The target is the FkbM family methyltransferase from Azospirillaceae, possibly one domain of the full protein.

Target sequence: MRRRLKKFVERLAGVRILRDVPGGMSLGADLAQWLPKLDVKVVFDVGANTGQSARAFASDFPSATIHSFEPGKAIFDQLVANVGQHPRVRCHQIAFGSAAGEHDFVVHKVLSHLAKAGEAPSGHPVEKVRVALLSEFCRQHAIERIGFLKIDTEGHDLEVLRGADEMLRDGRIDLVQVEAGMNPRNELHVPMERFKSFLEERGYLLFGIYEQKHEWSGEPQLRRADLTFLSPRIWQSPEMRWR

Starting binder, a nanobody: QVQLVESGGGSVQAGGSLRLSCAASGNTISNYGMGWFRQAPGKEREGVAALYSGSGNTYYADSVKGRFTVSLDNAKNTVYLQMNSLKPEDTALYYCAASTSYIRSASDLLTFTDYWGQGTQVTVSA

The predicted pose of the binder on its target:
């Protein structure tokens, strides 16, 4: 009766009904299960776009200050309009990378990105934006630790990590999330192997894989996923663990 | 890189007026939160006034409210500080400051200034 009712409701609603959220479906649920004593005080939302993630982070991490970074002026103005008045969100018109200075930024809506070395002209507008090293930004503004670093920079995520190298080696970033390319034909994202190699060299270990997206046109292979890594401070600490 | 150059400082008698200018180069200042700080001899640097780009919001320290006005001229890429009814206590080195952050409060301005000018001296004699 109850099993038949559950299956009936699932078919009617086009969903599955679960008693618990399975591992790998929700980062928040997995953190609550495995790291219930982890208290995230600072979130870096790199590539914040118009602030959808920043709003979610403010809800998911109620003790955190959310620093949202978006270098493009028009997009940044939308970010400020959407979340700039939130008491725990700070908006910054800065890109992060491995070399500080002014760099070309291609303006293409959600595909906006820092111009890559040797990139052919796209026909889209280009603006100069400030690029900083993440570790230097934190030093300048007395930010000693980051609880959660989310990076979504449309193919520049590894350069962001390179600019954070000092803090990564010191274990001052507790969680790192990157958007990774999951097959060799995905030319838009950095391959997962490069993130894994870079972060494991610094003592970080993979915690989970989220937001799995298959290829376009119904192809069955994975195109991209979000990879979340733990610092040595977290995975080596018995007091952070469940039980 | 943004460079900030202050001008308009000088000596004036109490009750007088001065207008400080801060010309920016390298990027459009409408992209930044802009502010003025001052430092008197033997004292810590303090925030004086700020202008938040895009919103029009302003901040003034209590000691200067009603006497000082901050404004922006986008065409000249210049921020101004109009200082009226000057007092000897206003004597200080005045700095222009710019932030690539959205500045909503005095603590934001103090925390997130990215670029500083060289300073311009204001001296108010009794």
């Amino acid at each position: 009766m109850r099993r038949r009712l559950k299956k009936f409701v699932e078919r009617l609603a086009g969903v599955r009904i679960l008693r618990d959220v399975p591992g790998g479906m929700s980062l928040g649920a997995d953190l609550a299960q495995w790291l219930p004593k982890l208290d995230v005080k600072v979130v870096f939302d790199v590539g914040a776009n118009t602030g959808q993630s920043a709003r979610a982070f403010a809800s998911d991490f109620p003790s955190a200050t959310i620093h949202s970074f978006e270098p493009g002026k028009a997009i940044f103005d939308q970010l400020v309009a959407n979340v700039g008045q939130h008491p725990r969100v700070r908006c910054h018109q800065i890109a992060f990378g491995s070399a500080a200075g002014e760099h070309d930024f291609v303006v293409h809506k959600v595909l906006s990105h820092l111009a890559k070395a040797g990139e052919a002209p796209s026909g889209h507008p280009v603006e100069k934006v400030r690029v900083a090293l993440l570790s230097e930004f934190c030093r300048q503004h007395a930010i000693e630790r980051i609880g959660f670093l989310k990076i979504d920079t449309e193919g520049h995520d590894l350069e962001v990590l390179r600019g954070a190298d000092e803090m990564l080696r010191d274990g001052r970033i507790d969680l790192v999330q990157v958007e990774a390319g999951m097959n060799p034909r995905n030319e838009l994202h950095v391959p997962m192997e490069r993130f894994k190699s870079f972060l494991e060299e610094r003592g970080y270990l993979l915690f989970g894989i989220y937001e799995q997206k298959h290829e376009w046109s119904g192809e069955p292979q994975l195109r991209r996923a979000d990879l979340t890594f733990l610092s040595p401070r977290i995975w080596q600490s018995p007091e952070m663990r469940w039980r | 890189q943004v460079q900030l150059v202050e001008s308009g400082g000088g000596s004036v008698q109490a009750g007088g007026s001065l207008r400080l200018s801060c010309a920016a180069s390298g990027n459009t200042i409408s992209n930044y939160g802009m502010g003025w700080f001052r430092q008197a001899p033997g004292k810590e640097r303090e925030g004086v006034a700020a202008l938040y780009s895009g919103s029009g919001n302003t901040y003034y320290a209590d000691s200067v409210k009603g006497r000082f006005t901050v404004s922006l001229d986008n065409a000249k890429n210049t921020v101004y500080l109009q200082m009226n009814s000057l007092k000897p206590e206003d004597t200080a080195l005045y700095y222009c400051a710019a932030s690539t952050s959205y500045i909503r409060s005095a603590s934001d301005l103090l925390t997130f200034t990215d670029y500083w000018g060289q300073g311009t001296q204001v001296t108010v004699s009794a």

All structures and binding outcomes here come from computer prediction; none has been measured in an assay.

The first round takes the starting nanobody as the incumbent and tests Y102W, in the long CDR3 loop (residues are counted sequentially along each chain). The replacement is predicted to impair binding. In the incumbent, the binder's Tyr102 packs against the target's Val80 and Gly84, hydrogen-bonds to Gln85, and pairs backbone to backbone with Cys91. With tryptophan, the prediction settles on no trustworthy placement, so there are no new contacts to read. Tryptophan is also aromatic, so its greater bulk is a plausible reason. The incumbent stays.

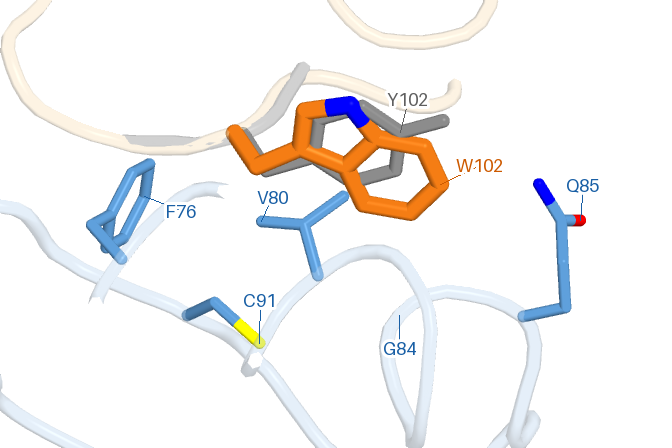
Y102W near the target's Phe76, Val80, Gly84, Gln85 and Cys91, with the old side chain in gray, the new one in orange and the target's residues in blue. Only one of the repeated predictions is pictured each time, with dashes for its possible hydrogen bonds; the description keeps to bonds found in a majority of the models.

Round two returns to the same residue with Y102E, which is predicted to impair binding by a large margin. Again no reliable placement emerges, so how the glutamate would sit is unknown. What is at stake is the same set of contacts: packing on the target's Val80 and Gly84, the hydrogen bond to Gln85 and the backbone pairing with Cys91. A likely reason is that a charged side chain is a poor substitute for an aromatic ring beside a nonpolar residue such as Val80. The starting design remains the incumbent.

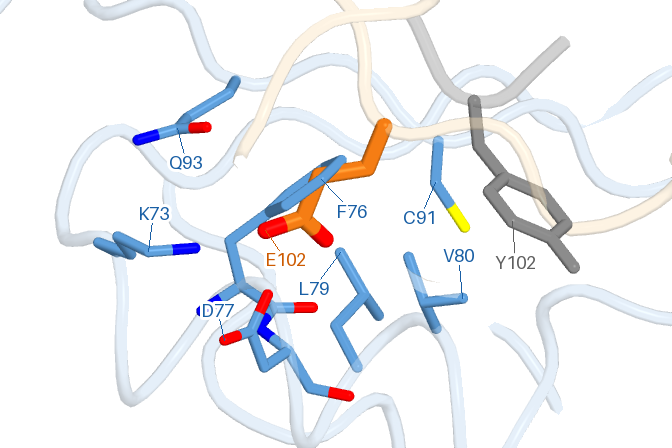
Y102E laid onto the earlier design's pose, with the target's Lys73, Phe76, Asp77, Leu79, Val80, Cys91 and Gln93.

Round three moves two positions along CDR3 with R104I, and predicted binding is essentially unchanged. The binder's Arg104 uses its side chain to hydrogen-bond to the target's backbone at Gly84, His86 and Val89, but it also lies close to Arg90, which carries the same positive charge. Isoleucine makes only slight contact with Gly84, His86 and Arg90. Elsewhere, the binder's Asp108 gains packing on Arg90, while Asp114 loses packing on Arg130. Losing hydrogen bonds while relieving a like-charge clash may roughly cancel out. The replacement is not carried forward.

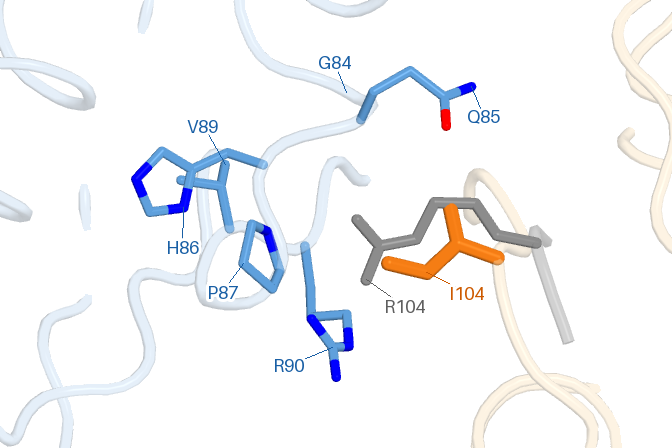
R104I near the target's Gly84, Gln85, His86, Pro87, Val89 and Arg90.

Round four tests D108A, also in CDR3, and it falls far behind in the prediction. The incumbent's Asp108 forms a salt bridge with the target's Arg90, pairing a negative charge with a positive one. Alanine has no charge and cannot form that bridge, which is the simplest explanation for the drop. No dependable pose is predicted for the variant, so any further rearrangement is unknown. Asp108 stays.

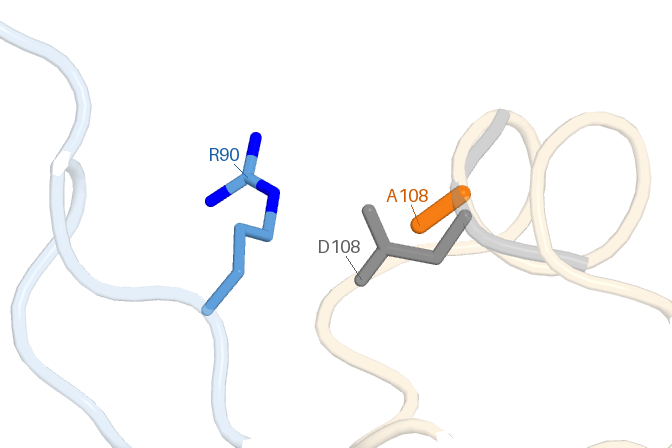
D108A laid onto the earlier design's pose, with the target's Arg90.

In round five the replacement is F112W, toward the end of CDR3, and it comes out ahead in the prediction. The binder's Phe112 packs on the target's His67, His92 and His141. Tryptophan keeps all three contacts and adds Phe137 and Ile143. Its larger aromatic surface probably lets it cover more of this mostly ring-lined patch. The design carrying F112W becomes the incumbent.

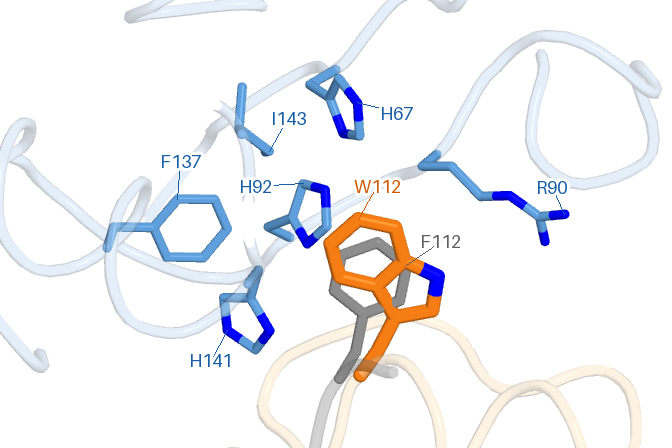
F112W near the target's His67, Arg90, His92, Phe137, His141 and Ile143.

Round six goes back to position 102 with Y102L, and the prediction shows no real difference from the incumbent. Leucine still packs on the target's Val80 and Gly84 and keeps the backbone pairing with Cys91, but the hydrogen bond to Gln85 is gone. A backbone hydrogen bond from the binder's Asp114 to the target's Gln140 disappears as well. The result suggests that an uncharged, nonpolar side chain of moderate size can serve here, and that the bond to Gln85 is not decisive. Tyr102 is retained.

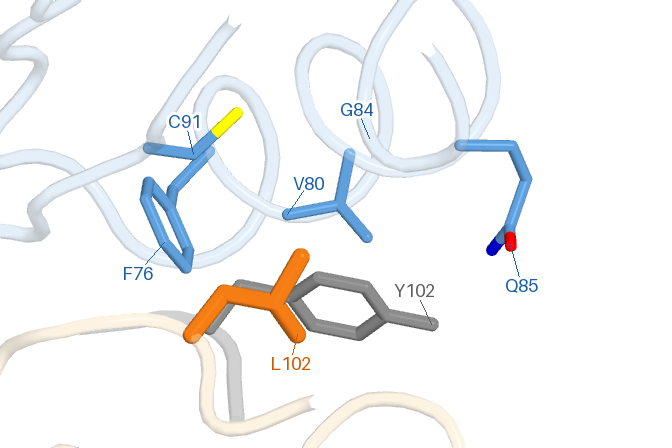
Y102L near the target's Phe76, Val80, Gly84, Gln85 and Cys91.

Round seven tests G26M, in CDR1, and predicted binding stays level. The binder's Gly26 has no lasting contact with the target, and neither does the methionine that replaces it. With nothing gained or lost at the interface, a neutral outcome is unsurprising. The incumbent is unchanged.

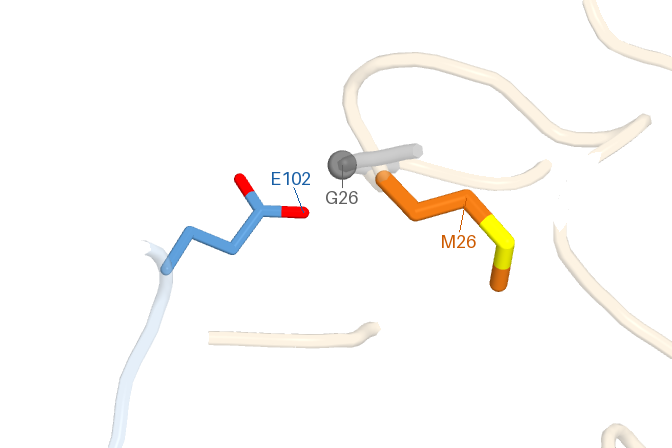
G26M near the target's Glu102.

Round eight tests Y115F, at the far end of CDR3, and this too leaves predicted binding about where it was. The binder's Tyr115 packs on the target's Arg130, and phenylalanine does the same. The two side chains differ only by a hydroxyl group, so that group appears to contribute little here. Tyr115 stays.

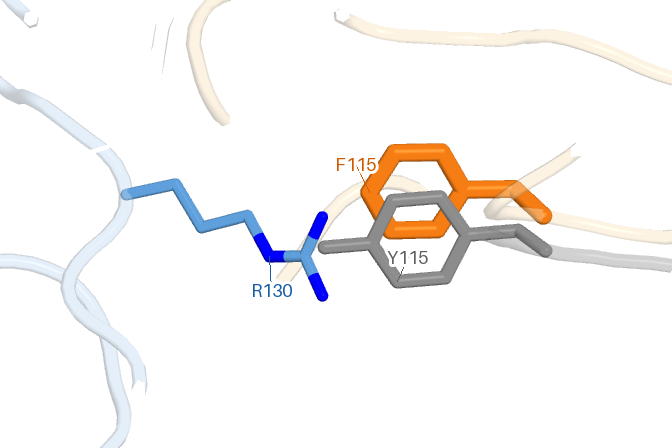
Y115F near the target's Arg130.

Round nine puts a positive charge at position 102 with Y102R, and the variant falls far behind in the prediction. As with glutamate, no pose can be trusted, and the incumbent's packing on the target's Val80 and Gly84 and its bonds to Gln85 and Cys91 cannot be assumed to survive. Glutamate and arginine carry opposite charges, yet both do badly, so charge itself, rather than its sign, is the likelier problem. Tyr102 holds its place.

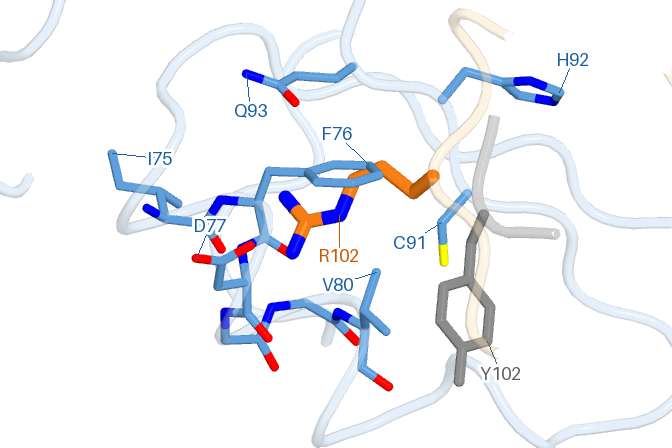
Y102R laid onto the earlier design's pose, with the target's Ile75, Phe76, Asp77, Gln78, Leu79, Val80, Cys91, His92 and Gln93.

Round ten tests T100S, near the start of the CDR3 contact region, and it is predicted to improve binding. In the incumbent, the binder's Thr100 pairs backbone to backbone with the target's Gln93 and packs on Ile94. Serine keeps both contacts and adds a hydrogen bond to Arg130. Threonine made that bond in the starting design but not in the incumbent, so it is not unique to serine; the smaller side chain may simply accommodate it more easily here. T100S joins F112W in the new incumbent.

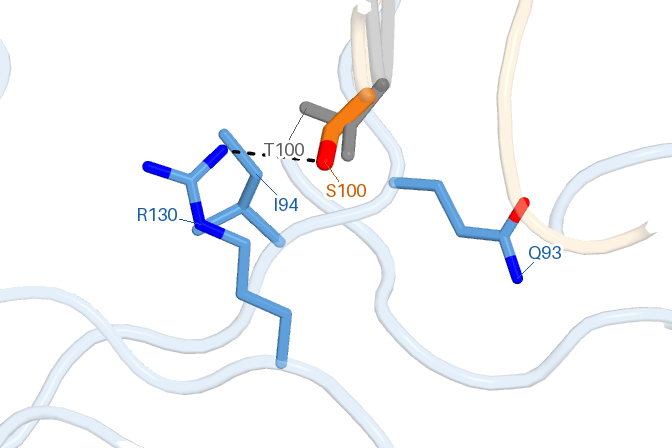
T100S near the target's Gln93, Ile94 and Arg130.

Round eleven repeats R104I, now alongside Trp112 and Ser100, and this time it is predicted to impair binding severely. The incumbent's Arg104 hydrogen-bonds to the target's backbone at Gly84, His86 and Val89, and also packs on Arg90 despite the like charge. Isoleucine only grazes Gly84, Gln85, His86 and Arg90, and the binder's Trp112 loses its packing on Ile143. In this background the lost hydrogen bonds may outweigh the relief of repulsion, though the contacts do not fully explain why the same replacement was neutral earlier. Arg104 is kept.

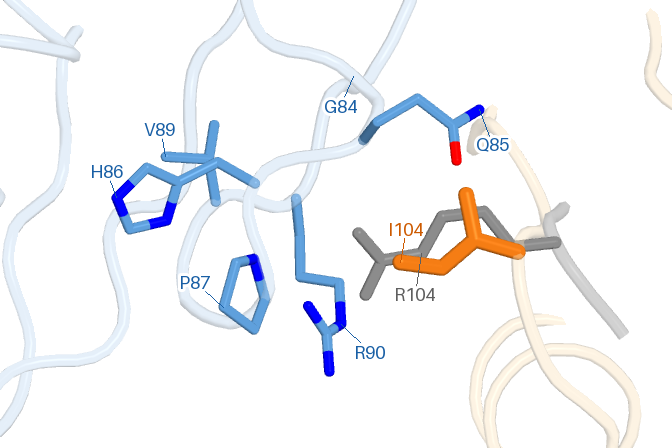
R104I near the target's Gly84, Gln85, His86, Pro87, Val89 and Arg90.

Round twelve turns to CDR1 with I29F, which comes out ahead in the prediction. Neither the binder's Ile29 nor its phenylalanine replacement has a steady contact with the target. The visible change is at a neighbor: the binder's Asn31, which already packs on the target's Lys73, gains a hydrogen bond to Asp77. The bulkier aromatic side chain may favor a loop shape that helps Asn31, but that effect is indirect and uncertain. I29F is carried forward with F112W and T100S.

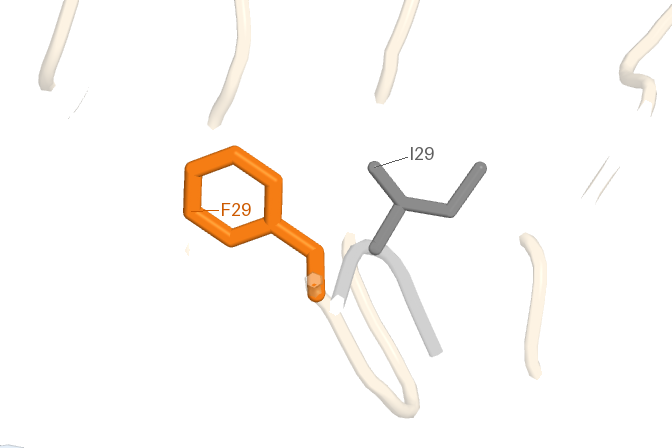
I29F in CDR1, with no target residue close enough to be drawn.

Round thirteen tests G54S, in CDR2, and the variant is predicted to impair binding. Position 54 has no steady contact with the target before or after. What disappears is the hydrogen bond between the binder's Asn31 and the target's Asp77. That loss is consistent with the weaker prediction, but the contacts do not show how a serine at 54 would cause it. Gly54 remains.

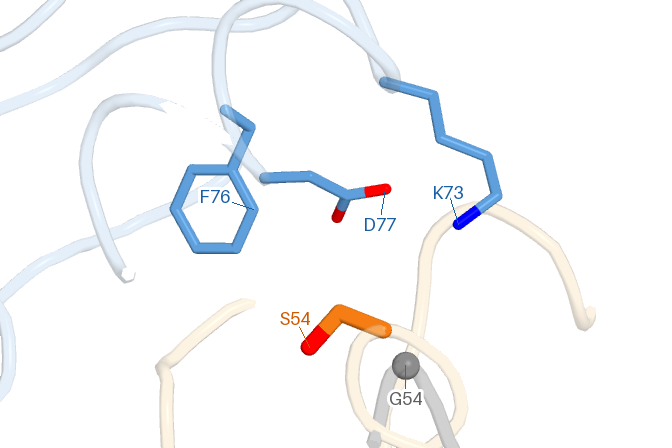
G54S with the target's Lys73, Phe76 and Asp77.

Round fourteen replaces that asparagine directly with N31I, and predicted binding drops sharply. The incumbent's Asn31 packs on the target's Lys73 and hydrogen-bonds to Asp77; isoleucine keeps no steady contact. The binder's Phe29 now packs on the target's Glu102, Lys128 and Val129, while Asp114 loses its packing on Arg130 and its backbone hydrogen bond to Gln140. A nonpolar side chain cannot replace asparagine's hydrogen bond, and Phe29's new contacts evidently do not compensate in the prediction. Asn31 stays.

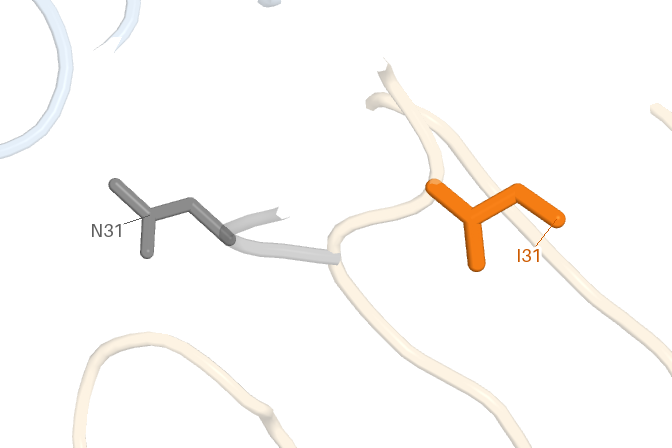
N31I with the old binder laid onto the new pose, and no target residue close enough to be drawn.

Round fifteen tests T111I, beside Trp112 in CDR3, and it comes out behind in the prediction. The incumbent's Thr111 makes only marginal contact with the target's His141, whereas isoleucine's backbone hydrogen-bonds to that residue. A gained bond does not account for a poorer result, so the contacts leave this one unexplained. The incumbent keeps Thr111.

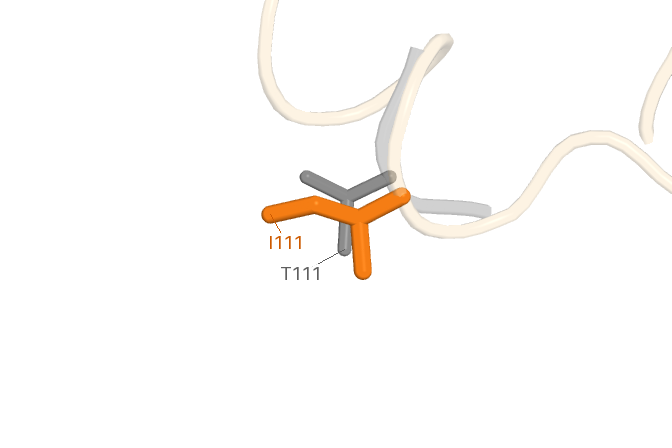
T111I in CDR3, with no target residue close enough to be drawn.

The overall best is therefore the starting nanobody with F112W, T100S and I29F. It is predicted to bind far better than the start, though its modelled interface earns only moderate confidence.

Final binder: QVQLVESGGGSVQAGGSLRLSCAASGNTFSNYGMGWFRQAPGKEREGVAALYSGSGNTYYADSVKGRFTVSLDNAKNTVYLQMNSLKPEDTALYYCAASSSYIRSASDLLTWTDYWGQGTQVTVSA

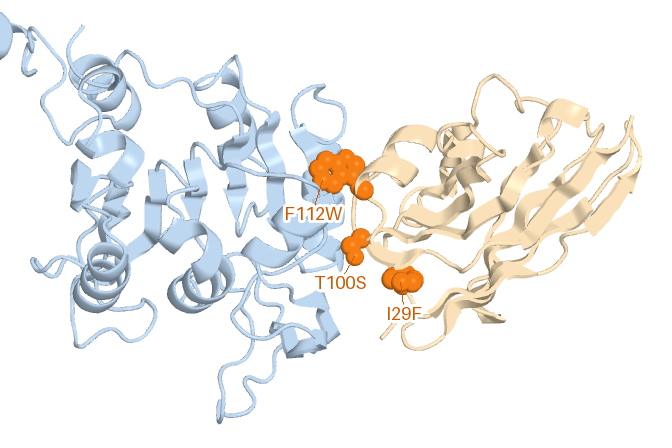
The whole final complex, with the target in pale blue, the binder in pale orange and the side chains that differ from the start as orange spheres.

For this target, the predictions favor a binder that works mainly through CDR3, with support from CDR1. At 112 they favor a broad aromatic: tryptophan over phenylalanine, against the target's His67, His92, Phe137, His141 and Ile143. At 102 they favor an uncharged side chain that packs beside Val80 and Gly84. Tyrosine and leucine are about equal there, tryptophan is worse, and either charge is much worse.

At 108 an acid facing the target's Arg90 looks important, although alanine was the only alternative tried. Arginine at 104 is the safer choice, since isoleucine was neutral in one background and strongly unfavorable in another. Serine at 100 is favored over threonine, and asparagine at 31 over isoleucine, keeping a polar group near Asp77.

Positions without direct contact still deserve care: phenylalanine at 29 helps and serine at 54 hurts, both for reasons only partly visible. Threonine at 111 is preferred to isoleucine without a clear explanation, while the changes tried at 26 and 115 make little difference. Asp114, which forms a salt bridge with the target's Arg130, and Ser101, which contacts His92, were never varied, so their importance is suggested by the modelled contacts alone.